# Substitutions in a helical minibinder against chorismate mutase

The starting design was a 65-residue minibinder whose two helices lay against a largely helical surface of the target, chorismate mutase. All structures and binding outcomes described here were predicted, with no affinity measurements behind them.

Target sequence: MGRKITGKLLILAWLFSSTTGLARSIPSEDIASLINQRLSYMKDVAGYKANHHLAIEDLPQEAKVLANAMREAATLGLDGESVKPFIQAQMDTAKAIQYRYRADWLSMPEKGWQPESLEQVRAKISMLNTTILTDIRTQLTAGDPLTDKAAFMKRLNQTNLRDSDKEHLWYSLKKITLKKYPDPVNHTV

Starting binder sequence: QSPAEIVLQMIRQLQQIIMQAMDEGADPEEIEYLQEMLQILMEILMILQDLEEAEERRRRRRRRR

In silico complex, binder last:
């Protein structure tokens, strides 16, 4: 009962924060920042899977995630097929980070650290997935947001993230396009 | 700054608030409420984008003359 009051207080704080002014964001850096934030959770995912003896790769589940992401992108006004390389690049990069952590931990275990639960991490990743696609769609409507590769790669700064992963993300992201709409039909009567 | 860009800013901020609330152990019902608000903002953004695209198409038709 009292918890509903707490939710309303958080919304009020959010409204006050919006009106008192965060610095105006730069669109191209915001996309990279969202991707970087998503990748920051891969340490928790790797740790949770290690503690529970779960495989990092699950190809059937990854196929479902891909299909859902392409469908969501289409709903948001993106060409779903054009998004496929980017979603694949995100999953491949996430797995690469997880495998690199698992390899590191064989000789250098992290004592005293516990991963966030997979349930909570997946909720955050799901929200980031949607926000990333929404940001891409909005920025494509306003113009090409991907004009500075060096700045994009610099914003991606996670441990166990290599430059080859960042390039894969950059080039796959550049393939994303808006849905095409036919020209209006002239009706002369 | 277009109305769609303003709403996108609000979406980014609300997302960070939700993630911070999760980290602070907020009640699941509070998280769900905030996520519902985020969904509403996403829907508003889609409407604004559709309106902006329709207006742009109308301007292009006028310029072709």
């Amino acid at each position: 009962m009292g918890r509903k009051i707490t939710g309303k207080l958080l919304i009020l704080a959010w409204l006050f924060s919006s009106t008192t002014g965060l610095a105006r964001s730069i669109p191209s850096e915001d996309i990279a920042s969202l991707i970087n934030q998503r990748l920051s959770y891969m340490k928790d995912v790797a740790g949770y899977k290690a503690n529970h003896h779960l495989a990092i790769e699950d190809l059937p589940q990854e196929a479902k995630v891909l299909a859902n992401a392409m469908r969501e992108a289409a709903t948001l006004g993106l060409d779903g097929e054009s998004v496929k390389p980017f979603i694949q690049a995100q999953m491949d990069t996430a797995k690469a980070i997880q495998y690199r952590y698992r390899a590191d931990w064989l000789s250098m275990p992290e004592k005293g650290w516990q991963p966030e639960s997979l349930e909570q991490v997946r909720a955050k990743i799901s929200m980031l997935n949607t926000t990333i696609l929404t940001d891409i769609r909005t920025q494509l409507t306003a113009g090409d947001p991907l004009t500075d590769k060096a700045a994009f790669m610099k914003r991606l700064n996670q441990t166990n993230l290599r430059d080859s992963d960042k390039e894969h993300l950059w080039y796959s992201l550049k393939k994303i396009t808006l849905k095409k709409y036919p020209d209006p039909v002239n009706h002369t009567v | 700054q277009s109305p769609a860009e303003i709403v996108l800013q609000m979406i980014r901020q609300l997302q960070q608030i939700i993630m911070q609330a999760m980290d602070e152990g907020a009640d699941p019902e509070e998280i769900e409420y905030l996520q519902e608000m985020l969904q509403i903002l996403m829907e508003i953004l889609m409407i604004l984008q559709d309106l902006e695209e329709a207006e742009e198409r109308r301007r292009r038709r006028r310029r072709r003359r």

Binder Gln15, Ile18, Met19 and Leu38 gathered around target Met127, while binder Met10, Leu14, Ile17 and Leu41 covered target Trp14. Salt bridges linked binder Arg12 to target Asp30 and Asp135, binder Asp23 to target Lys124, and binder Asp50 and Glu53 to target Arg137. Below, residues belong to the binder unless marked as the target's.

## Polar positions along helix 1

Design 1 carried Q9E and was predicted to bind much more tightly, becoming the running best. Gln9 had only grazed target Ala23, Ser25 and Asp30, and Glu9 merely brushed target Leu22. The binder shifted, however: Leu8 reached target Arg137, Arg12 met target Thr138, and the Gln15 hydrogen bond moved from target Thr131 to Thr134. A negative charge near target Asp30 may have encouraged this repositioning.

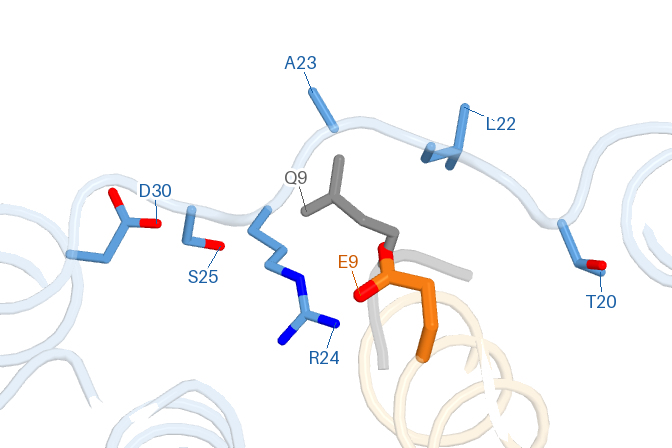
Q9E, with the old side chain in gray, the new one in orange, and target residues including Leu22, Ala23, Ser25 and Asp30 in blue. Here and below, any dashes link polar atoms that lie close in one sampled model; the description keeps to bonds found in a majority of the models.

Design 2 added E5D and D23N, and the modelled interface improved, making this the running best. The shorter Asp5 largely withdrew from target Thr141. Asn23 replaced the salt bridge to target Lys124 with a hydrogen bond, and Met19 regained contact with that lysine. Neither substitution could be credited separately.

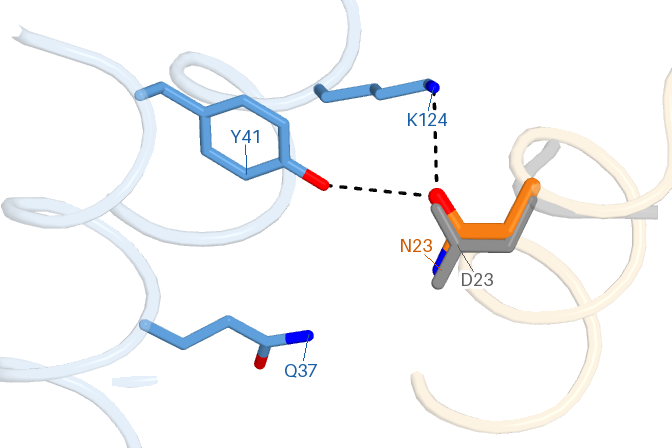
D23N near target Gln37, Tyr41 and Lys124, with the old binder superimposed on the new pose.

## The target-facing side of helix 2

In design 3, M37T and Q49L left predicted binding about the same and were not kept. Met37 had touched target Lys8, Ile11 and Leu12, whereas the smaller threonine reached only Ile11. Leu49 rested against target Arg137 but could not make glutamine's hydrogen bonds to that residue and the target Thr75 backbone.

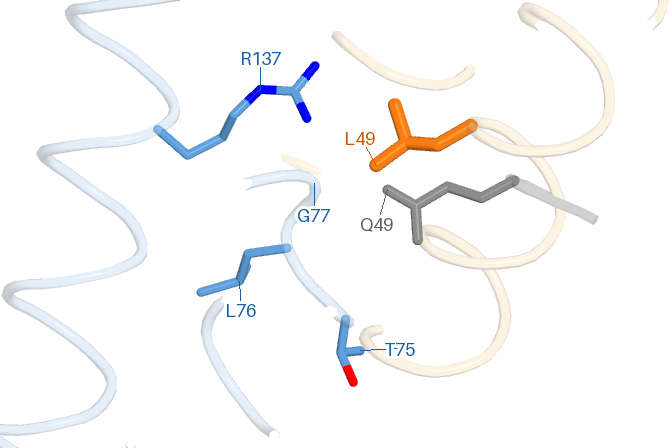
Q49L beside target Thr75, Leu76 and Arg137.

M46L, in design 4, was expected to hurt binding and was dropped. Both side chains lay against target Thr75, but Gln49 lost its hydrogen bond to that residue's backbone. Branched leucine may have fitted differently from flexible methionine, although design 3 had lost the same bond without a net penalty.

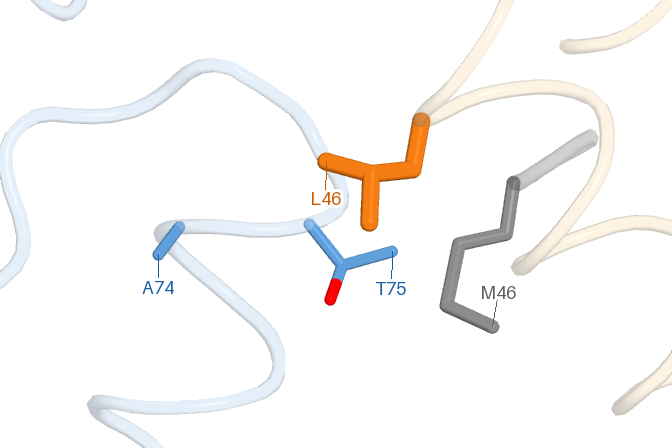
M46L beside target Ala74 and Thr75.

Design 5 introduced Q49Y with no appreciable change in predicted binding, so design 2 remained the running best. Tyrosine preserved the hydrogen bond to target Arg137 and lay against target Leu76 and Arg137, but gave up the bond to the target Thr75 backbone. The added packing may have offset the loss.

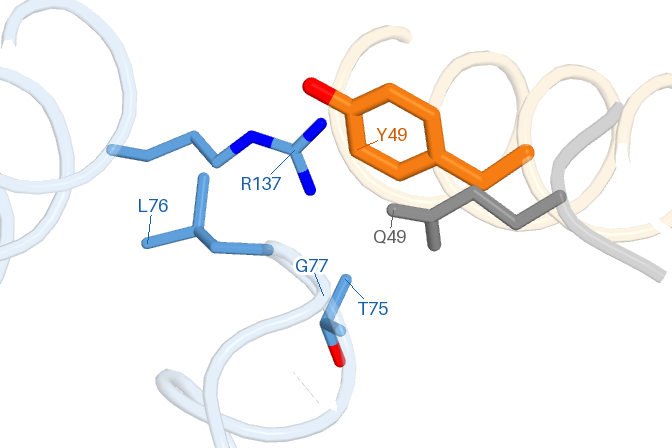
Q49Y among target Thr75, Leu76, Gly77 and Arg137.

## The middle of helix 1 and the interface margins

With Q15I and Q16R, design 6 was predicted to bind much more weakly and was discarded. Ile15 still touched target Met127 and Thr131 and added target Thr130, but its nonpolar side chain could not retain the hydrogen bond to target Thr134. Arg16 exchanged a hydrogen bond to target Glu29 for salt bridges to target Asp30 and Asp135. Gln49 also lost its hydrogen bonds, suggesting a disturbance that reached helix 2.

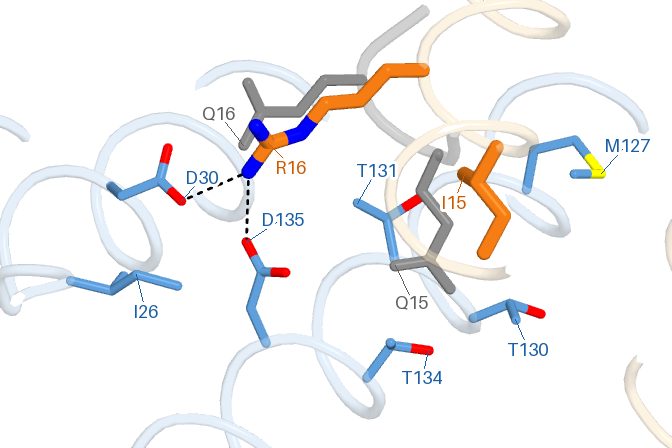
Q15I and Q16R with target Asp30, Met127, Thr131, Thr134 and Asp135.

I31V left the modelled interface essentially as good in design 7 and was not retained. Neither isoleucine nor the smaller valine made lasting contact with the target. Met19 and Asn23 disengaged from target Lys124 at no evident cost.

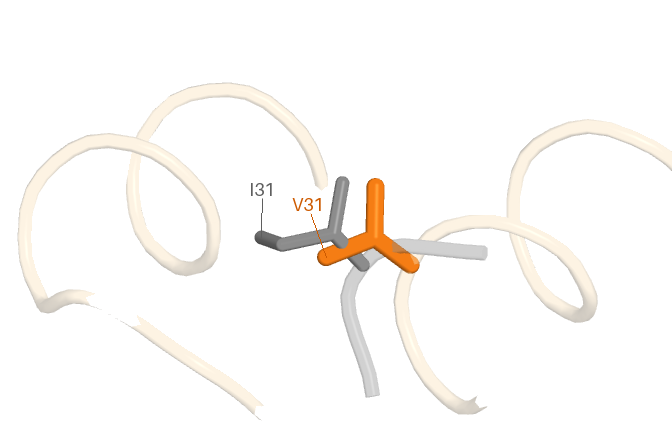
I31V, with no target residue near enough to be shown.

Design 8 combined Q15N and I18R, which were expected to hurt binding severely and were rejected. Both original residues had rested on target Met127, with Gln15 also hydrogen-bonded to target Thr134. The variant could not be placed reliably, so its contacts were unknown. Asparagine may have been too short to reach its partner, or arginine too costly to bury beside a methionine.

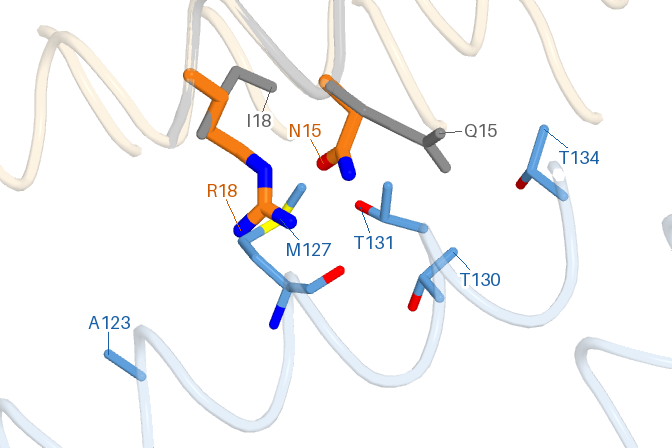
Q15N and I18R superimposed on the earlier design's pose, near target Ala123, Met127, Thr131 and Thr134.

Design 9 carried Q16R alone, made little difference to predicted binding, and was not adopted. Arginine lay against target Ile26 in place of glutamine's hydrogen bond to target Glu29. This tolerance pointed to Q15I, alone or in combination, as the likely source of the loss in design 6.

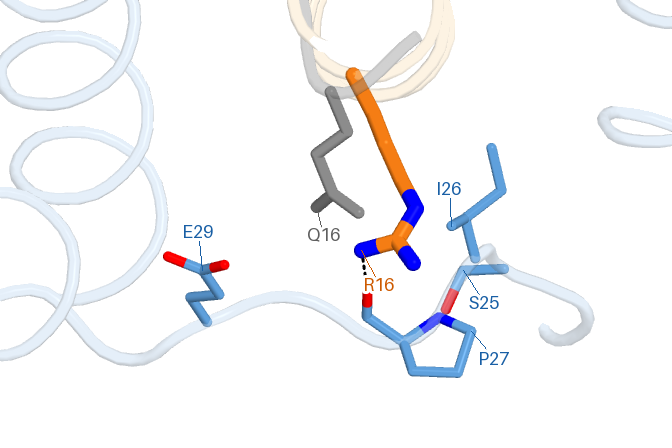
Q16R near target Ser25, Ile26, Pro27 and Glu29.

E36A, in design 10, was expected neither to help nor to hurt, and the running best stood. Neither glutamate nor alanine engaged the target steadily, consistent with a dispensable charge at this helix 2 position.

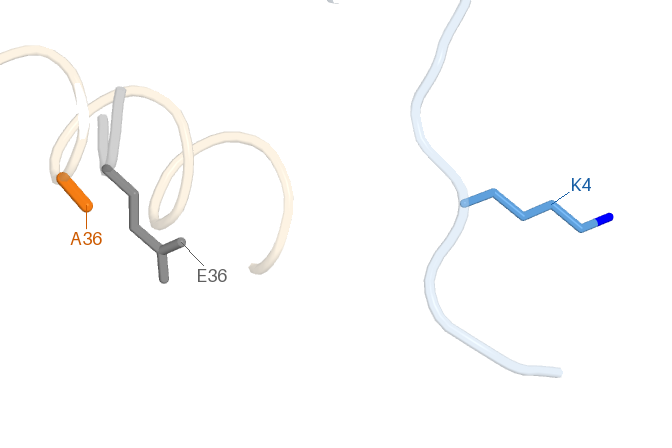
E36A with target Lys4.

Design 11 brought together M10W, Q16L and I18M, and the modelled interface deteriorated sharply, so none was kept. Position 10 moved from target Leu15 to Thr19 with the bulkier tryptophan. Leu16 lost the hydrogen bond to target Glu29, while Met18 stayed on target Met127. Farther away, Leu8 left target Thr138, and Gln49 traded its hydrogen bonds for one to the target Leu76 backbone. Both helices may have been unsettled, but no single substitution could be blamed.

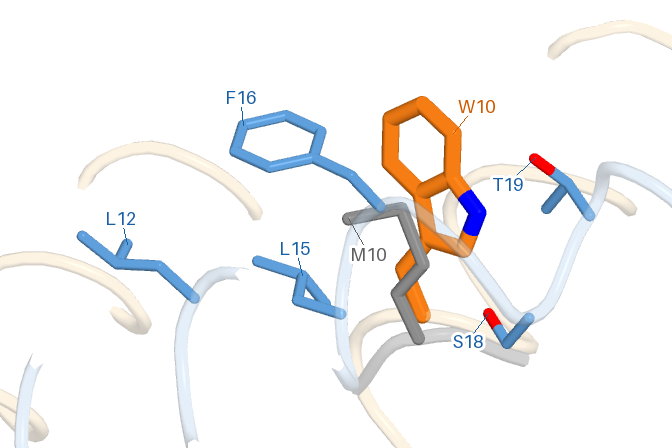
M10W near target Leu15, Phe16 and Thr19.

## Contacts across both helices

Design 12, with Q16R, L45F and M46S, was predicted to bind more tightly and replaced design 2 as the running best. Leu45 had touched target Leu76, and the larger Phe45 spanned target Leu76 and Arg137. Arg16 lost the bond to target Glu29 and found no steady partner, while Ser46 only skimmed target Thr75, where methionine had packed. An aromatic ring suits both a leucine and the flat face of an arginine, making L45F a plausible contributor, although it was never tested alone.

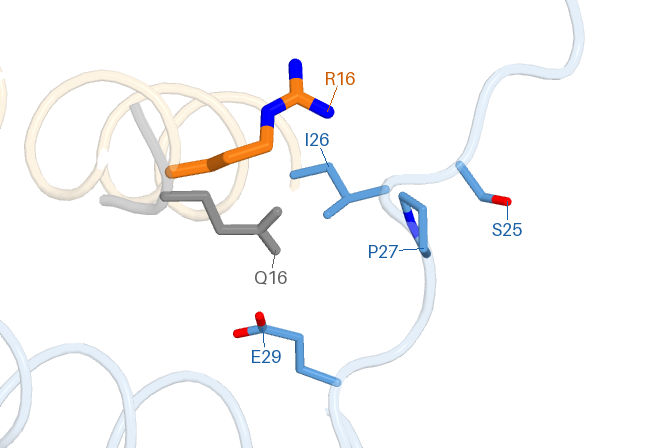
Q16R with target Ser25, Ile26, Pro27 and Glu29.

In design 13, E36D, M37T and D50E left predicted affinity level with design 12 and were set aside. Position 36 remained unengaged, and Thr37 lost methionine's contact with target Leu12. Glu50 leaned on target Tyr181, to which the shorter aspartate had hydrogen-bonded.

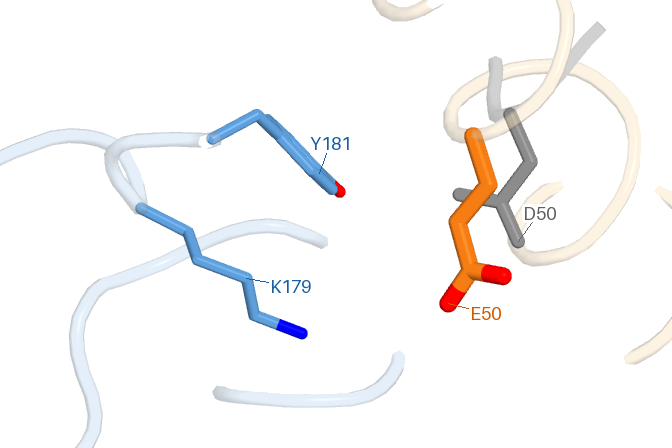
D50E beside target Lys179 and Tyr181.

L14S, M22L and R57A had no clear net effect on predicted binding in design 14 and were not carried forward. Leu14 had grazed target Leu15, whereas Ser14 touched target Trp14. Leu22 kept target Ala123 and Lys124 but lost target Met127. Ala57 met target Pro184, giving up arginine's contacts with target Tyr181 and Asp183 and its hydrogen bond to the target Pro182 backbone. Those interactions may have mattered little, or been compensated.

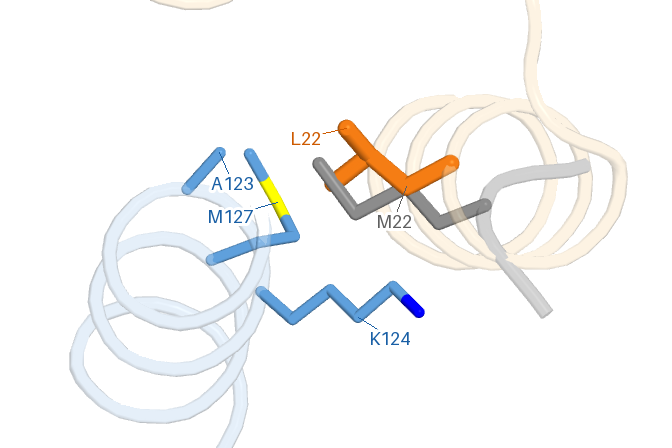
M22L against target Ala123, Lys124 and Met127.

## Around the target's N-terminal helix

Design 15 carried I17A and was predicted to bind about as well as the running best, which stayed in place. Ile17 had no persistent partner in this pose, and alanine only brushed target Ile11, so the extra hydrophobic bulk appeared unnecessary.

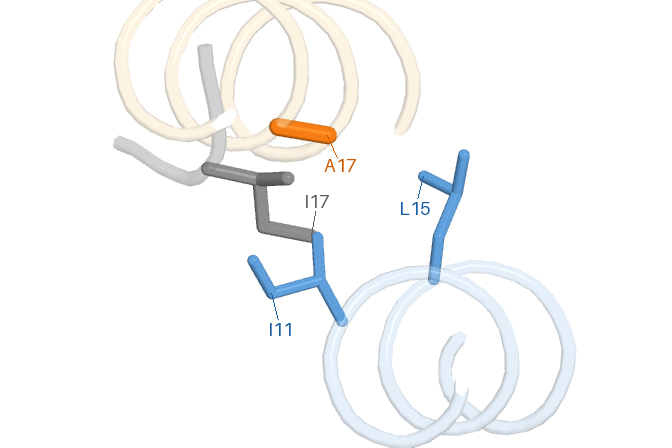
I17A near target Ile11 and Leu15.

With E30F in design 16, the modelled interface neither improved nor deteriorated, and Glu30 was retained. Glutamate had grazed target Lys8 and Ile11, while phenylalanine found no steady contact. Gains elsewhere, including a Tyr33 hydrogen bond to the target Lys8 backbone, brought no evident benefit.

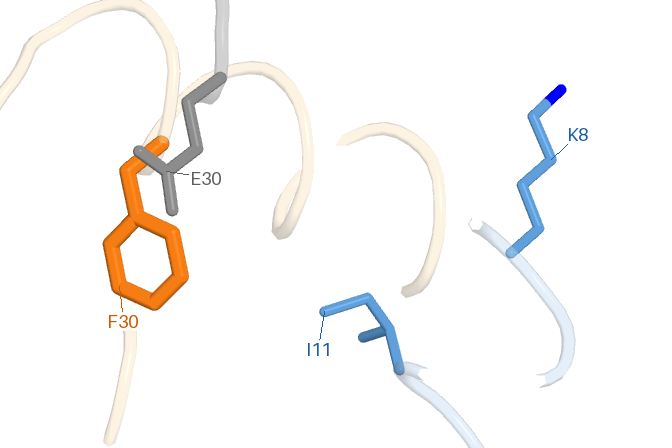
E30F near target Lys8 and Ile11.

Design 17 paired Y33A with M37T, left expected binding largely unchanged, and was not kept. The smaller side chains lost their respective contacts with target Lys8 and Leu12, suggesting that this patch contributed little.

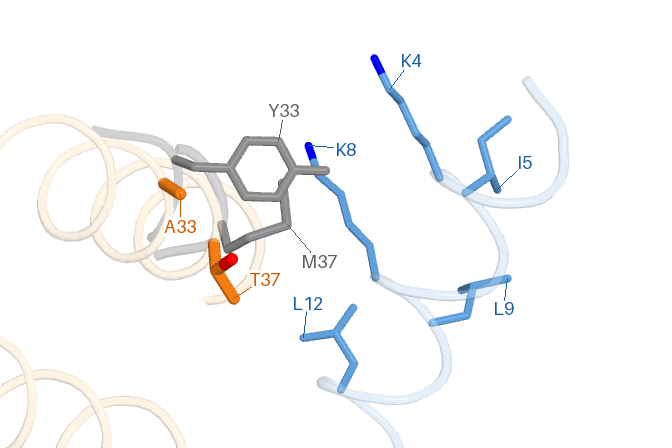
Y33A and M37T with target residues including Lys4, Lys8 and Leu12.

I6Y, in design 18, was predicted to be neutral for binding and was not adopted. Neither isoleucine nor the larger tyrosine maintained contact with the target.

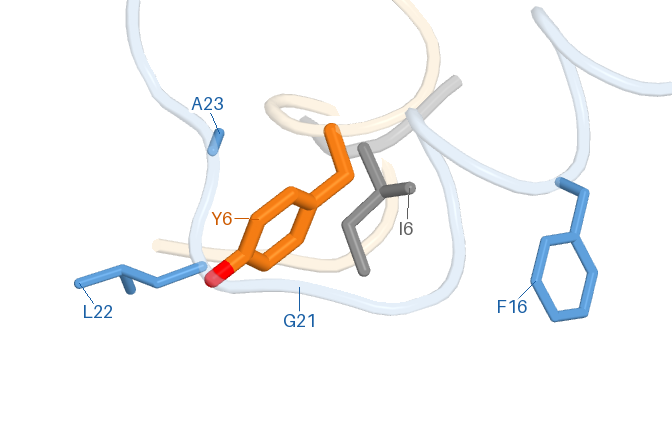
I6Y near target Phe16, Gly21, Leu22 and Ala23.

## The interface as a whole

Design 12 was the best overall and was predicted to bind much more tightly than the starting design. It carried E5D, Q9E, Q16R, D23N, L45F and M46S, and its interface was modelled with confidence.

Final binder sequence: QSPADIVLEMIRQLQRIIMQAMNEGADPEEIEYLQEMLQILMEIFSILQDLEEAEERRRRRRRRR

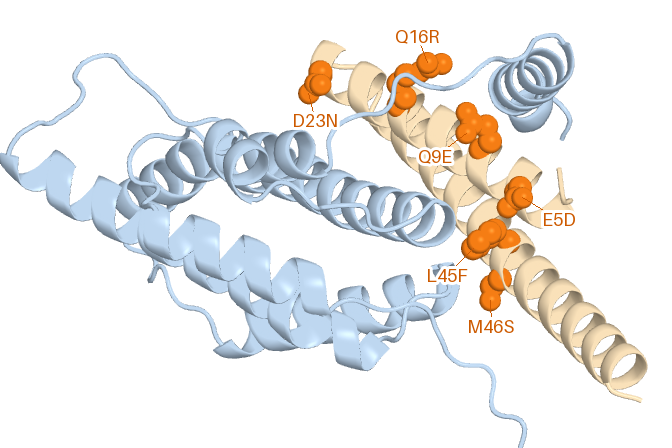
The final complex, with the target in pale blue, the binder in pale orange, and side chains that differ from the start as orange spheres.

The predictions favored a binder that surrounded target Met127 with nonpolar side chains at positions 18, 19, 22 and 38, alongside a glutamine at 15 able to both pack and hydrogen-bond to target Thr134. Glutamate at 9 gave the clearest single gain, apparently through the pose, and Arg12 supplied a salt bridge to target Asp135. On helix 2, the favored combination placed an aromatic residue at 45 against target Leu76 and Arg137, with serine at 46. Position 49 accepted glutamine, tyrosine or leucine, each contacting target Arg137.

The substitutions tried at positions 6, 17, 30, 31, 33, 36 and 37 offered little to gain or lose. The predictions argued against leucine at 46, and most strongly against the combinations that replaced Gln15 or Ile18, although neither residue was changed in isolation.